Mutating a helical minibinder against an Omp19 domain-containing protein

The site on this target poses a problem of mixed chemistry. Hydrophobic side chains lie across its β-strands, bordered by polar amides, positively charged arginines and a glycine-rich loop that offers little but backbone. A binder has to cover the nonpolar surface while accommodating the polar groups around it. The target is the alkaline proteinase inhibitor/outer membrane lipoprotein Omp19 domain-containing protein from Ciceribacter, possibly just one domain of it. Every structure and every effect on binding described here is predicted by computation rather than measured.

Target sequence: MTPGRLIPASASRIAWFLFAMTITLLSAKAAGAGPEQFVGRWNVQSGGTGECTVELRSERNDGRFVARATACTGALASVRAWKPVPRGLSLLGRDETVIVTFEPVRGILFGRLVDGTLVAMRRMHD

Starting binder, 80 residues: MTREEVERELEDIKKNPFPRMRKAKTIDELDDVFADLLWFLLKIGKYVKKLPEDVRKAYNRVMKKTYRIAYEARQALKAQ

Backbone model:
């Protein structure tokens, strides 16, 4: 029987989570880097439909960040706006309808359209 | 891309990025290969869509296998 097994690690982990959460909140308040990290031009690849360009802008229109799709087809042609989300961003249509939500993998954003089609986008470099 | 070019690319994936994902020593290494491979597969999807059904099925099998290998490799690395 080992008294040390009873929960010193569990109590320590609970305190660590609370401490880490506090630090994370302070960092988010101080960073101010949310939307700027995604601003720019993105080359978009959609399974079966080919490539197009989406520009994510920092300007707002009706309280939403502006997005512009060029040469996109299907659901991606309806992109008008975007918003940051905790793990990436969402592209939005006219009525705040979510077209796709992206999550990053090694600097590439991956997501799925409502119909299940895979979409990826990679930052363009001029 | 021609049918032959697509078929060659699909076979090359079995010889290079698939083994590299299986042998990855870290999640970062795995995700470097996985993200680049997915990007490439999505890029060629427009050409595959216009090709005969047997090529489209081969492409879909490689796509499914890409996800399966990445998932299995990630689980193995997390168990370390």
């Amino acid at each position: 029987m080992t008294p040390g097994r009873l929960i010193p690690a569990s109590a320590s982990r609970i305190a660590w989570f609370l401490f880490a959460m506090t630090i994370t909140l302070l960092s988010a308040k101080a960073a101010g880097a949310g939307p700027e990290q995604f601003v720019g031009r993105w080359n978009v690849q959609s399974g079966g439909t080919g490539e197009c360009t989406v520009e994510l802008r920092s300007e707002r229109n009706d309280g939403r960040f502006v997005a512009r799709a060029t040469a996109c087809t299907g659901a991606l042609a309806s992109v008008r706006a975007w918003k940051p989300v905790p793990r990436g961003l969402s592209l939005l249509g006219r009525d705040e309808t979510v077209i796709v939500t992206f999550e990053p993998v090694r600097g590439i954003l991956f997501g799925r359209l409502v119909d299940g089609t895979l979409v990826a986008m990679r930052r363009m470099h001029d | 891309m021609t049918r032959e070019e697509v078929e060659r690319e699909l076979e090359d994936i079995k010889k290079n990025p698939f083994p590299r994902m299986r042998k990855a020593k870290t999640i970062d290494e795995l995700d470097d290969v996985f993200a680049d491979l997915l990007w490439f597969l999505l890029k060629i999807g427009k050409y595959v869509k216009k090709l005969p059904e047997d090529v489209r099925k081969a492409y879909n099998r490689v796509m499914k296998k890409t996800y399966r290998i990445a998932y299995e490799a990630r689980q193995a690395l997390k168990a370390q």

The starting binder meets the target mainly through helix 2. All mutations are in the binder, and each mutant is built from and compared with the incumbent, the best design so far.

Mutant 1. D to K at position 28 scores below the incumbent. The aspartate, on helix 2, forms a salt bridge with the target's R106, whereas the mutant cannot be placed reliably on the target. Reversing the charge probably turns attraction into repulsion.

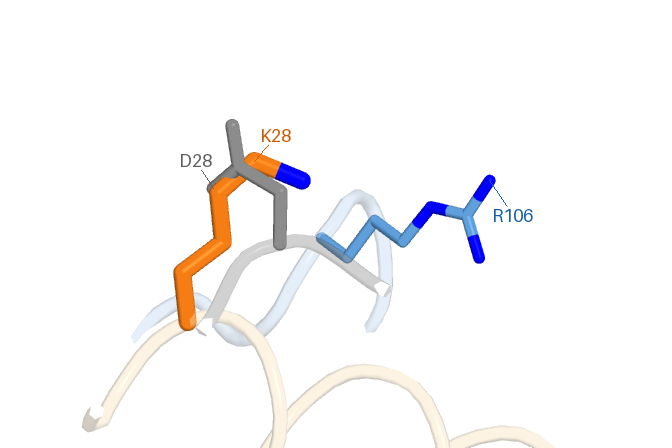
D to K at position 28 beside target R106, with the old side chain gray, the new one orange and the target's residues blue. Here and below, any dashes link polar atoms that lie close in one sampled model; the text goes by what most predictions agree on, which may be fewer bonds.

Mutant 2. A to W at position 35 underperforms badly in silico. This helix 2 alanine rests against the target's V105 and F110, and with tryptophan no dependable complex emerges. The helix likely sits too close to the strands here to admit an indole ring.

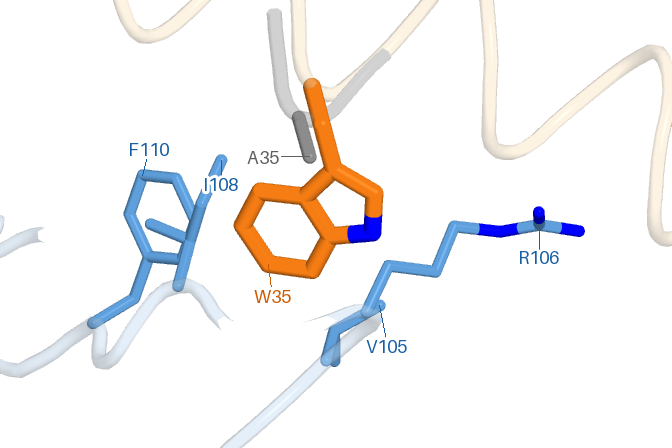
A to W at position 35, with target V105, R106, I108 and F110.

Mutant 3. D to E at position 32, A to H at position 35 and Y to N at position 67 together score far below the incumbent. Originally, D32 pairs with target R106, A35 meets target V105 and F110, and Y67 reaches target L118 from helix 3. The mutant's placement is uncertain. Crowding by histidine would echo the tryptophan result, but the mutations cannot be judged separately.

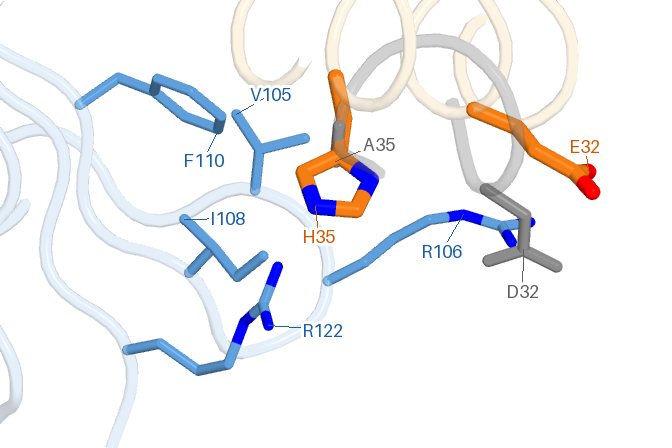
A to H at position 35 and D to E at position 32, with target V105, R106, I108, F110 and R122.

Mutant 4. D to F at position 32 underperforms in silico. Phenylalanine cannot replace the aspartate's salt bridge to target R106, and the prediction settles on no trustworthy arrangement. Although aromatic rings can stack against arginine, a carboxylate seems the better partner here.

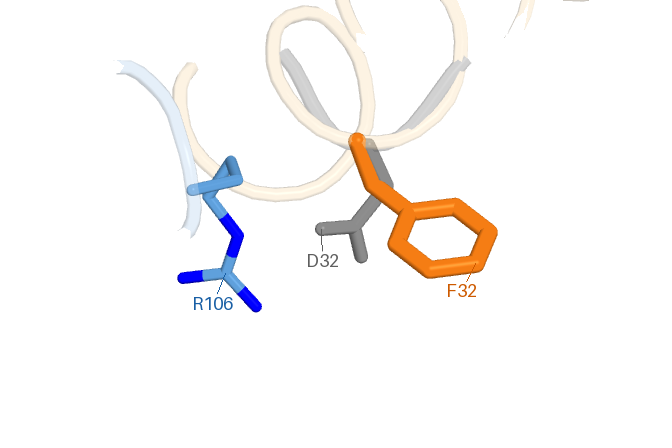
D to F at position 32 near target R106, with the mutant laid onto the earlier design's pose.

Mutant 5. L to I at position 42 scores far above the incumbent and replaces it. On helix 2, leucine touches target L118 and A120; isoleucine keeps L118 and trades A120 for Q45, S46 and F110. Elsewhere, binder K46 gains a main-chain hydrogen bond with target G47, and binder M63 meets target L118. Since the two side chains are isomers, shape is the likely cause: branching nearer the backbone may seat the helix more snugly.

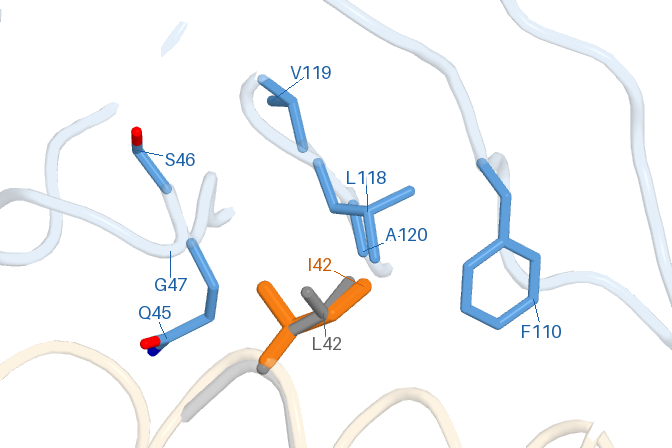
L to I at position 42 among target Q45, S46, F110, L118 and A120, with the old binder laid onto the new pose.

Mutant 6. With Y to V at position 67, the design scores far below the incumbent. By now the tyrosine only grazes target R112 and L118, yet valine leaves the complex poorly defined. Such light contacts do not explain the drop, though valine's low helix propensity might unsettle helix 3.

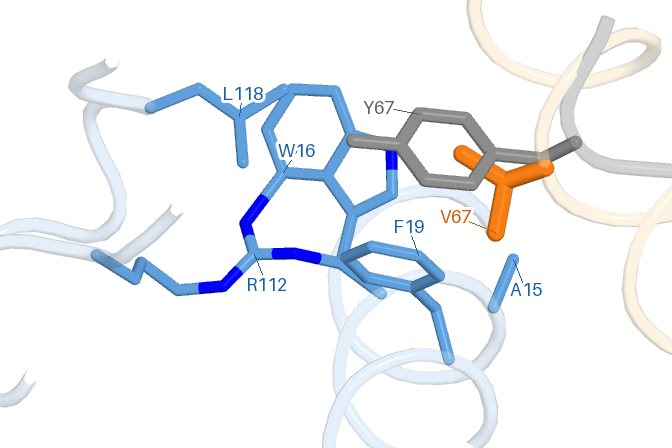
Y to V at position 67, with target A15, W16, F19, R112 and L118.

Mutant 7. R to V at position 74 underperforms in silico by a wide margin. Neither residue holds a lasting contact with the target from this helix 3 position, but the binder shifts and its K49 leaves target G48. The effect may be indirect, acting through the binder's fold or charge.

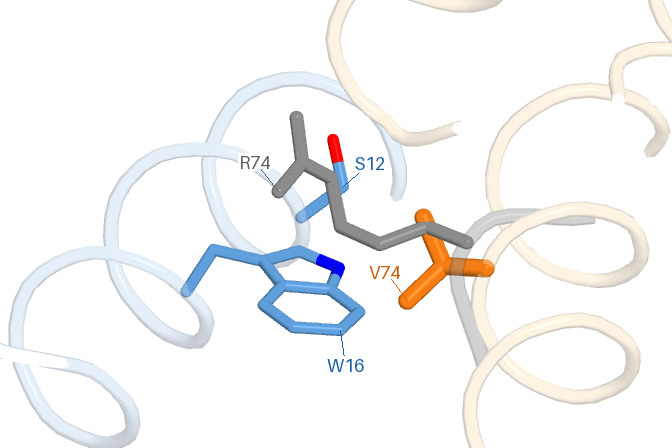
R to V at position 74, with target S12 and W16 and the old binder laid onto the new pose.

Mutant 8. Pairing K to M at position 46 with A to E at position 70 scores below the incumbent. Methionine, on helix 2, preserves the main-chain hydrogen bond to target G47 and the contact with G50, but loses T49. Position 70, on helix 3, makes no consistent contact in either form. Both mutations make the binder more negative, and whether charge or lost packing matters is unresolved.

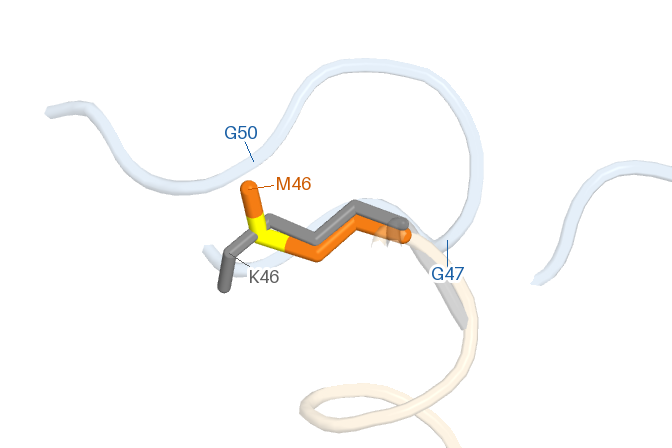
K to M at position 46 beside target G47 and G50, with the old binder laid onto the new pose.

Mutant 9. The combination of A to V at position 35, K to M at position 49 and K to F at position 78 scores far below the incumbent. Valine adds target R106 to alanine's contacts, methionine meets target G48 as lysine does, and position 78 stays off the interface. Binder F34 and W39 gain packing, and D28 gains a backbone hydrogen bond to target R106. However, binder D28 and D32 stop packing against that arginine, and D36 loses its salt bridge to target R122. Extra bulk at position 35 may disturb the seating, though this mutant does not isolate it.

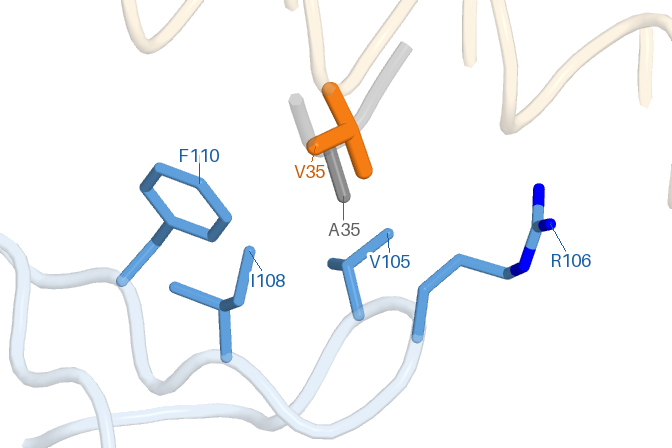
A to V at position 35, with target V105, R106, I108 and F110.

Mutant 10. D to N at position 36 outperforms the incumbent in silico and is carried forward. The helix 2 aspartate forms a salt bridge with target R122, while asparagine merely brushes R122 and I108. The contacts alone do not explain the gain. One possibility is that a neutral amide is cheaper to strip of water than a carboxylate.

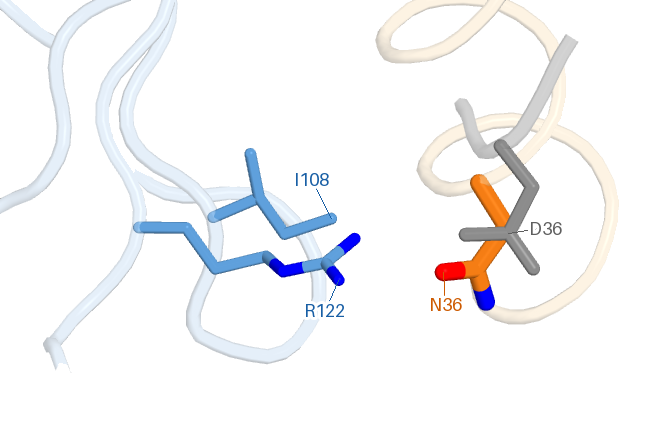
D to N at position 36, with target I108 and R122.

Mutant 11. W to Y at position 39, G to K at position 45 and Y to K at position 71 score above the incumbent, and all are kept. In the middle of the binding face, tyrosine retains tryptophan's contacts with target Q45, I108, A120 and R122, exchanges M121 for F110, and hydrogen-bonds to N43. A ring tipped with a hydroxyl plausibly suits this partly polar patch. Binder K45 lies against target G47, which glycine only skims, although binder K46 loses its hydrogen bond there. Position 71 has no persistent target contact before or after. The credit belongs to the set.

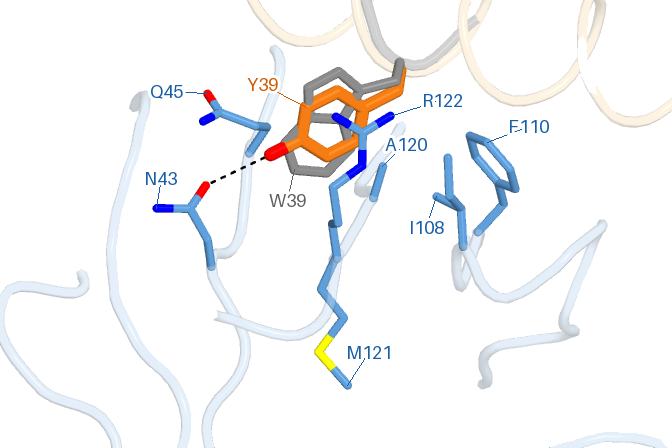
W to Y at position 39, with target N43, Q45, I108, F110, A120, M121 and R122.

Mutant 12. A design carrying L to V at position 38, K to L at position 45 and M to K at position 63 underperforms heavily in silico. Positions 38 and 45 still touch target F110 and G47, respectively, but lysine abandons methionine's contact with target L118. Binder Y39 also loses target F110, and binder K49 its hydrogen bond to the backbone of target G48. Thinner hydrophobic coverage is a reasonable explanation.

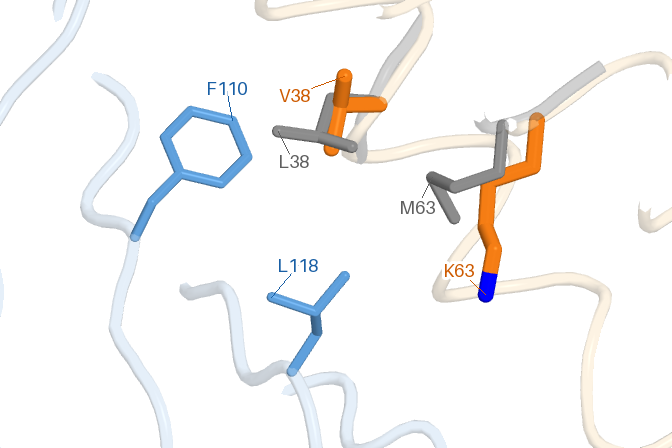
L to V at position 38 and M to K at position 63, with target F110 and L118.

Mutant 13. On its own, L to V at position 38 scores below the incumbent. Valine still reaches target F110, but binder Y39 again loses that ring, suggesting that the longer leucine supports its neighbor's packing. The drop is milder than in mutant 12, so one or both of the other mutations there probably add harm.

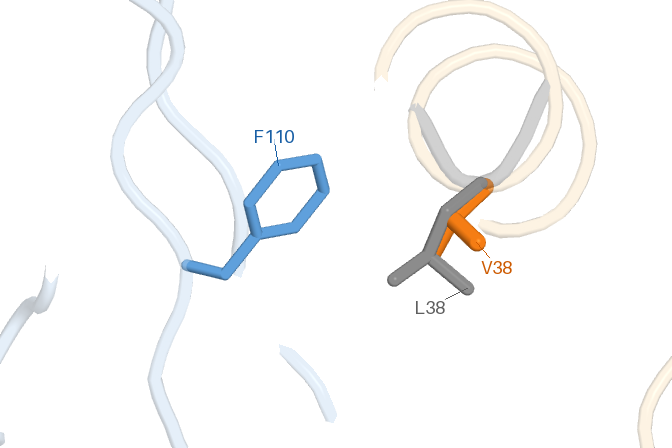
L to V at position 38, with target F110.

Mutant 14. K to Q at position 43 scores far below the incumbent. Both side chains lie against target Q45 from helix 2, while binder D28, several turns away, loses its packing against target R106. Lysine's charge or length may matter, but the local contacts leave so large a loss unexplained.

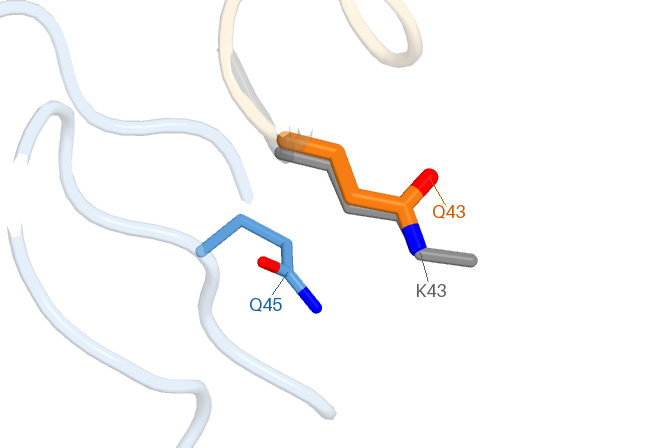
K to Q at position 43, with target Q45.

Mutant 15. Together, D to T at position 28 and Y to M at position 39 underperform in silico. Threonine gives up the salt bridge and packing with target R106. Methionine, lacking both ring and hydroxyl, keeps only target I108 of tyrosine's partners, and the binder adopts a different pose. Either loss could be responsible.

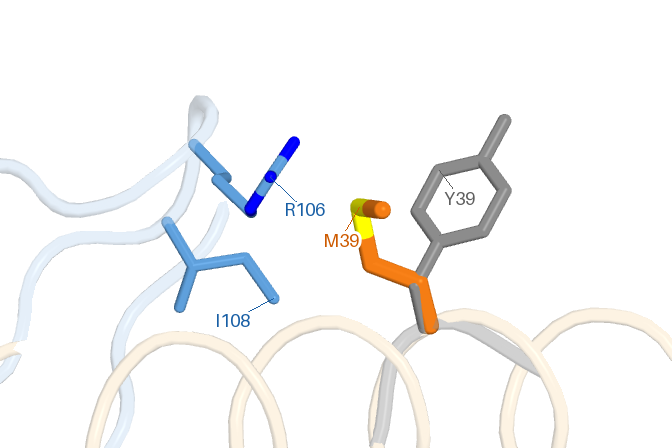
Y to M at position 39, with target R106 and I108 and the old binder laid onto the new pose.

Mutant 16. K to I at position 49 with A to R at position 70 outperforms the incumbent in silico, and both are kept. Isoleucine packs against target G48 in place of lysine's hydrogen bond to its backbone, and binder K46 now meets G48 too. Arginine lightly touches target V105, where alanine has no lasting contact. Closer packing on the loop may help, but neither mutation is tested alone.

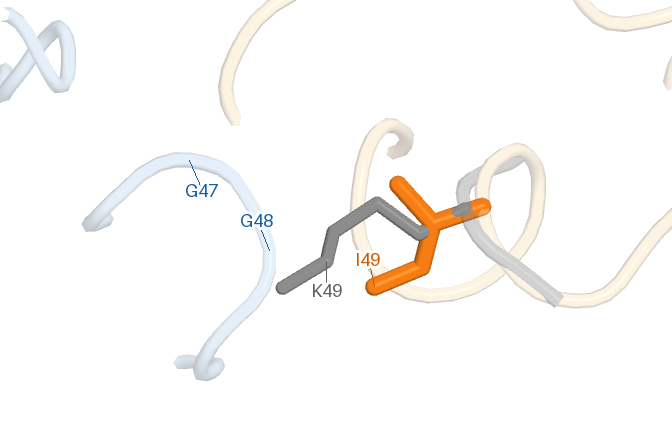
K to I at position 49, with target G47 and G48.

Mutant 16 is the best design overall, scoring far above the start with a confidently predicted interface. It carries the new residues N36, Y39, I42, K45, I49, R70 and K71.

Final sequence: MTREEVERELEDIKKNPFPRMRKAKTIDELDDVFANLLYFLIKIKKYVIKLPEDVRKAYNRVMKKTYRIRKEARQALKAQ

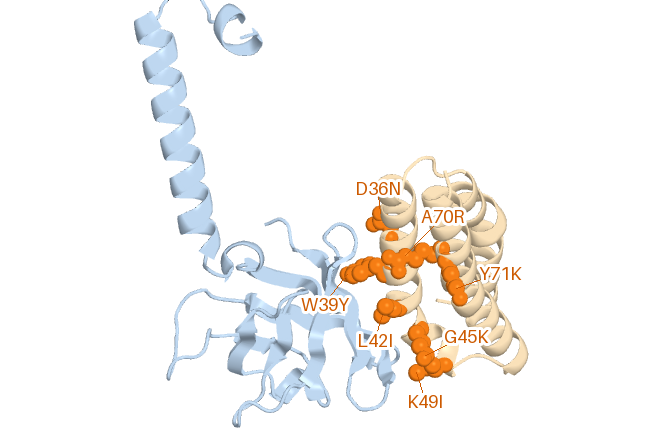
The final complex, with the target pale blue, the binder pale orange and side chains that differ from the start as orange spheres.

For this target, the predictions favor a helix whose chemistry changes along its length. At one end, the binder's D28 and D32 pair with target R106. Beside target R122, they prefer a neutral amide at position 36, which hydrogen-bonds to that arginine in the final model. Over the hydrophobic strands, they favor a small alanine at 35, a full-length leucine at 38 and especially isoleucine at 42. The best design also has tyrosine at 39, spanning the nonpolar patch and target N43, and lysine at 43 against target Q45, while its K45, K46 and I49 cover the glycine loop.

The predictions disfavor removing the carboxylates at 28 or 32, adding bulk at 35, shortening 38 and placing glutamine at 43. They also disfavor valine at 67 or 74 on helix 3, even though those positions have little or no direct contact with the target.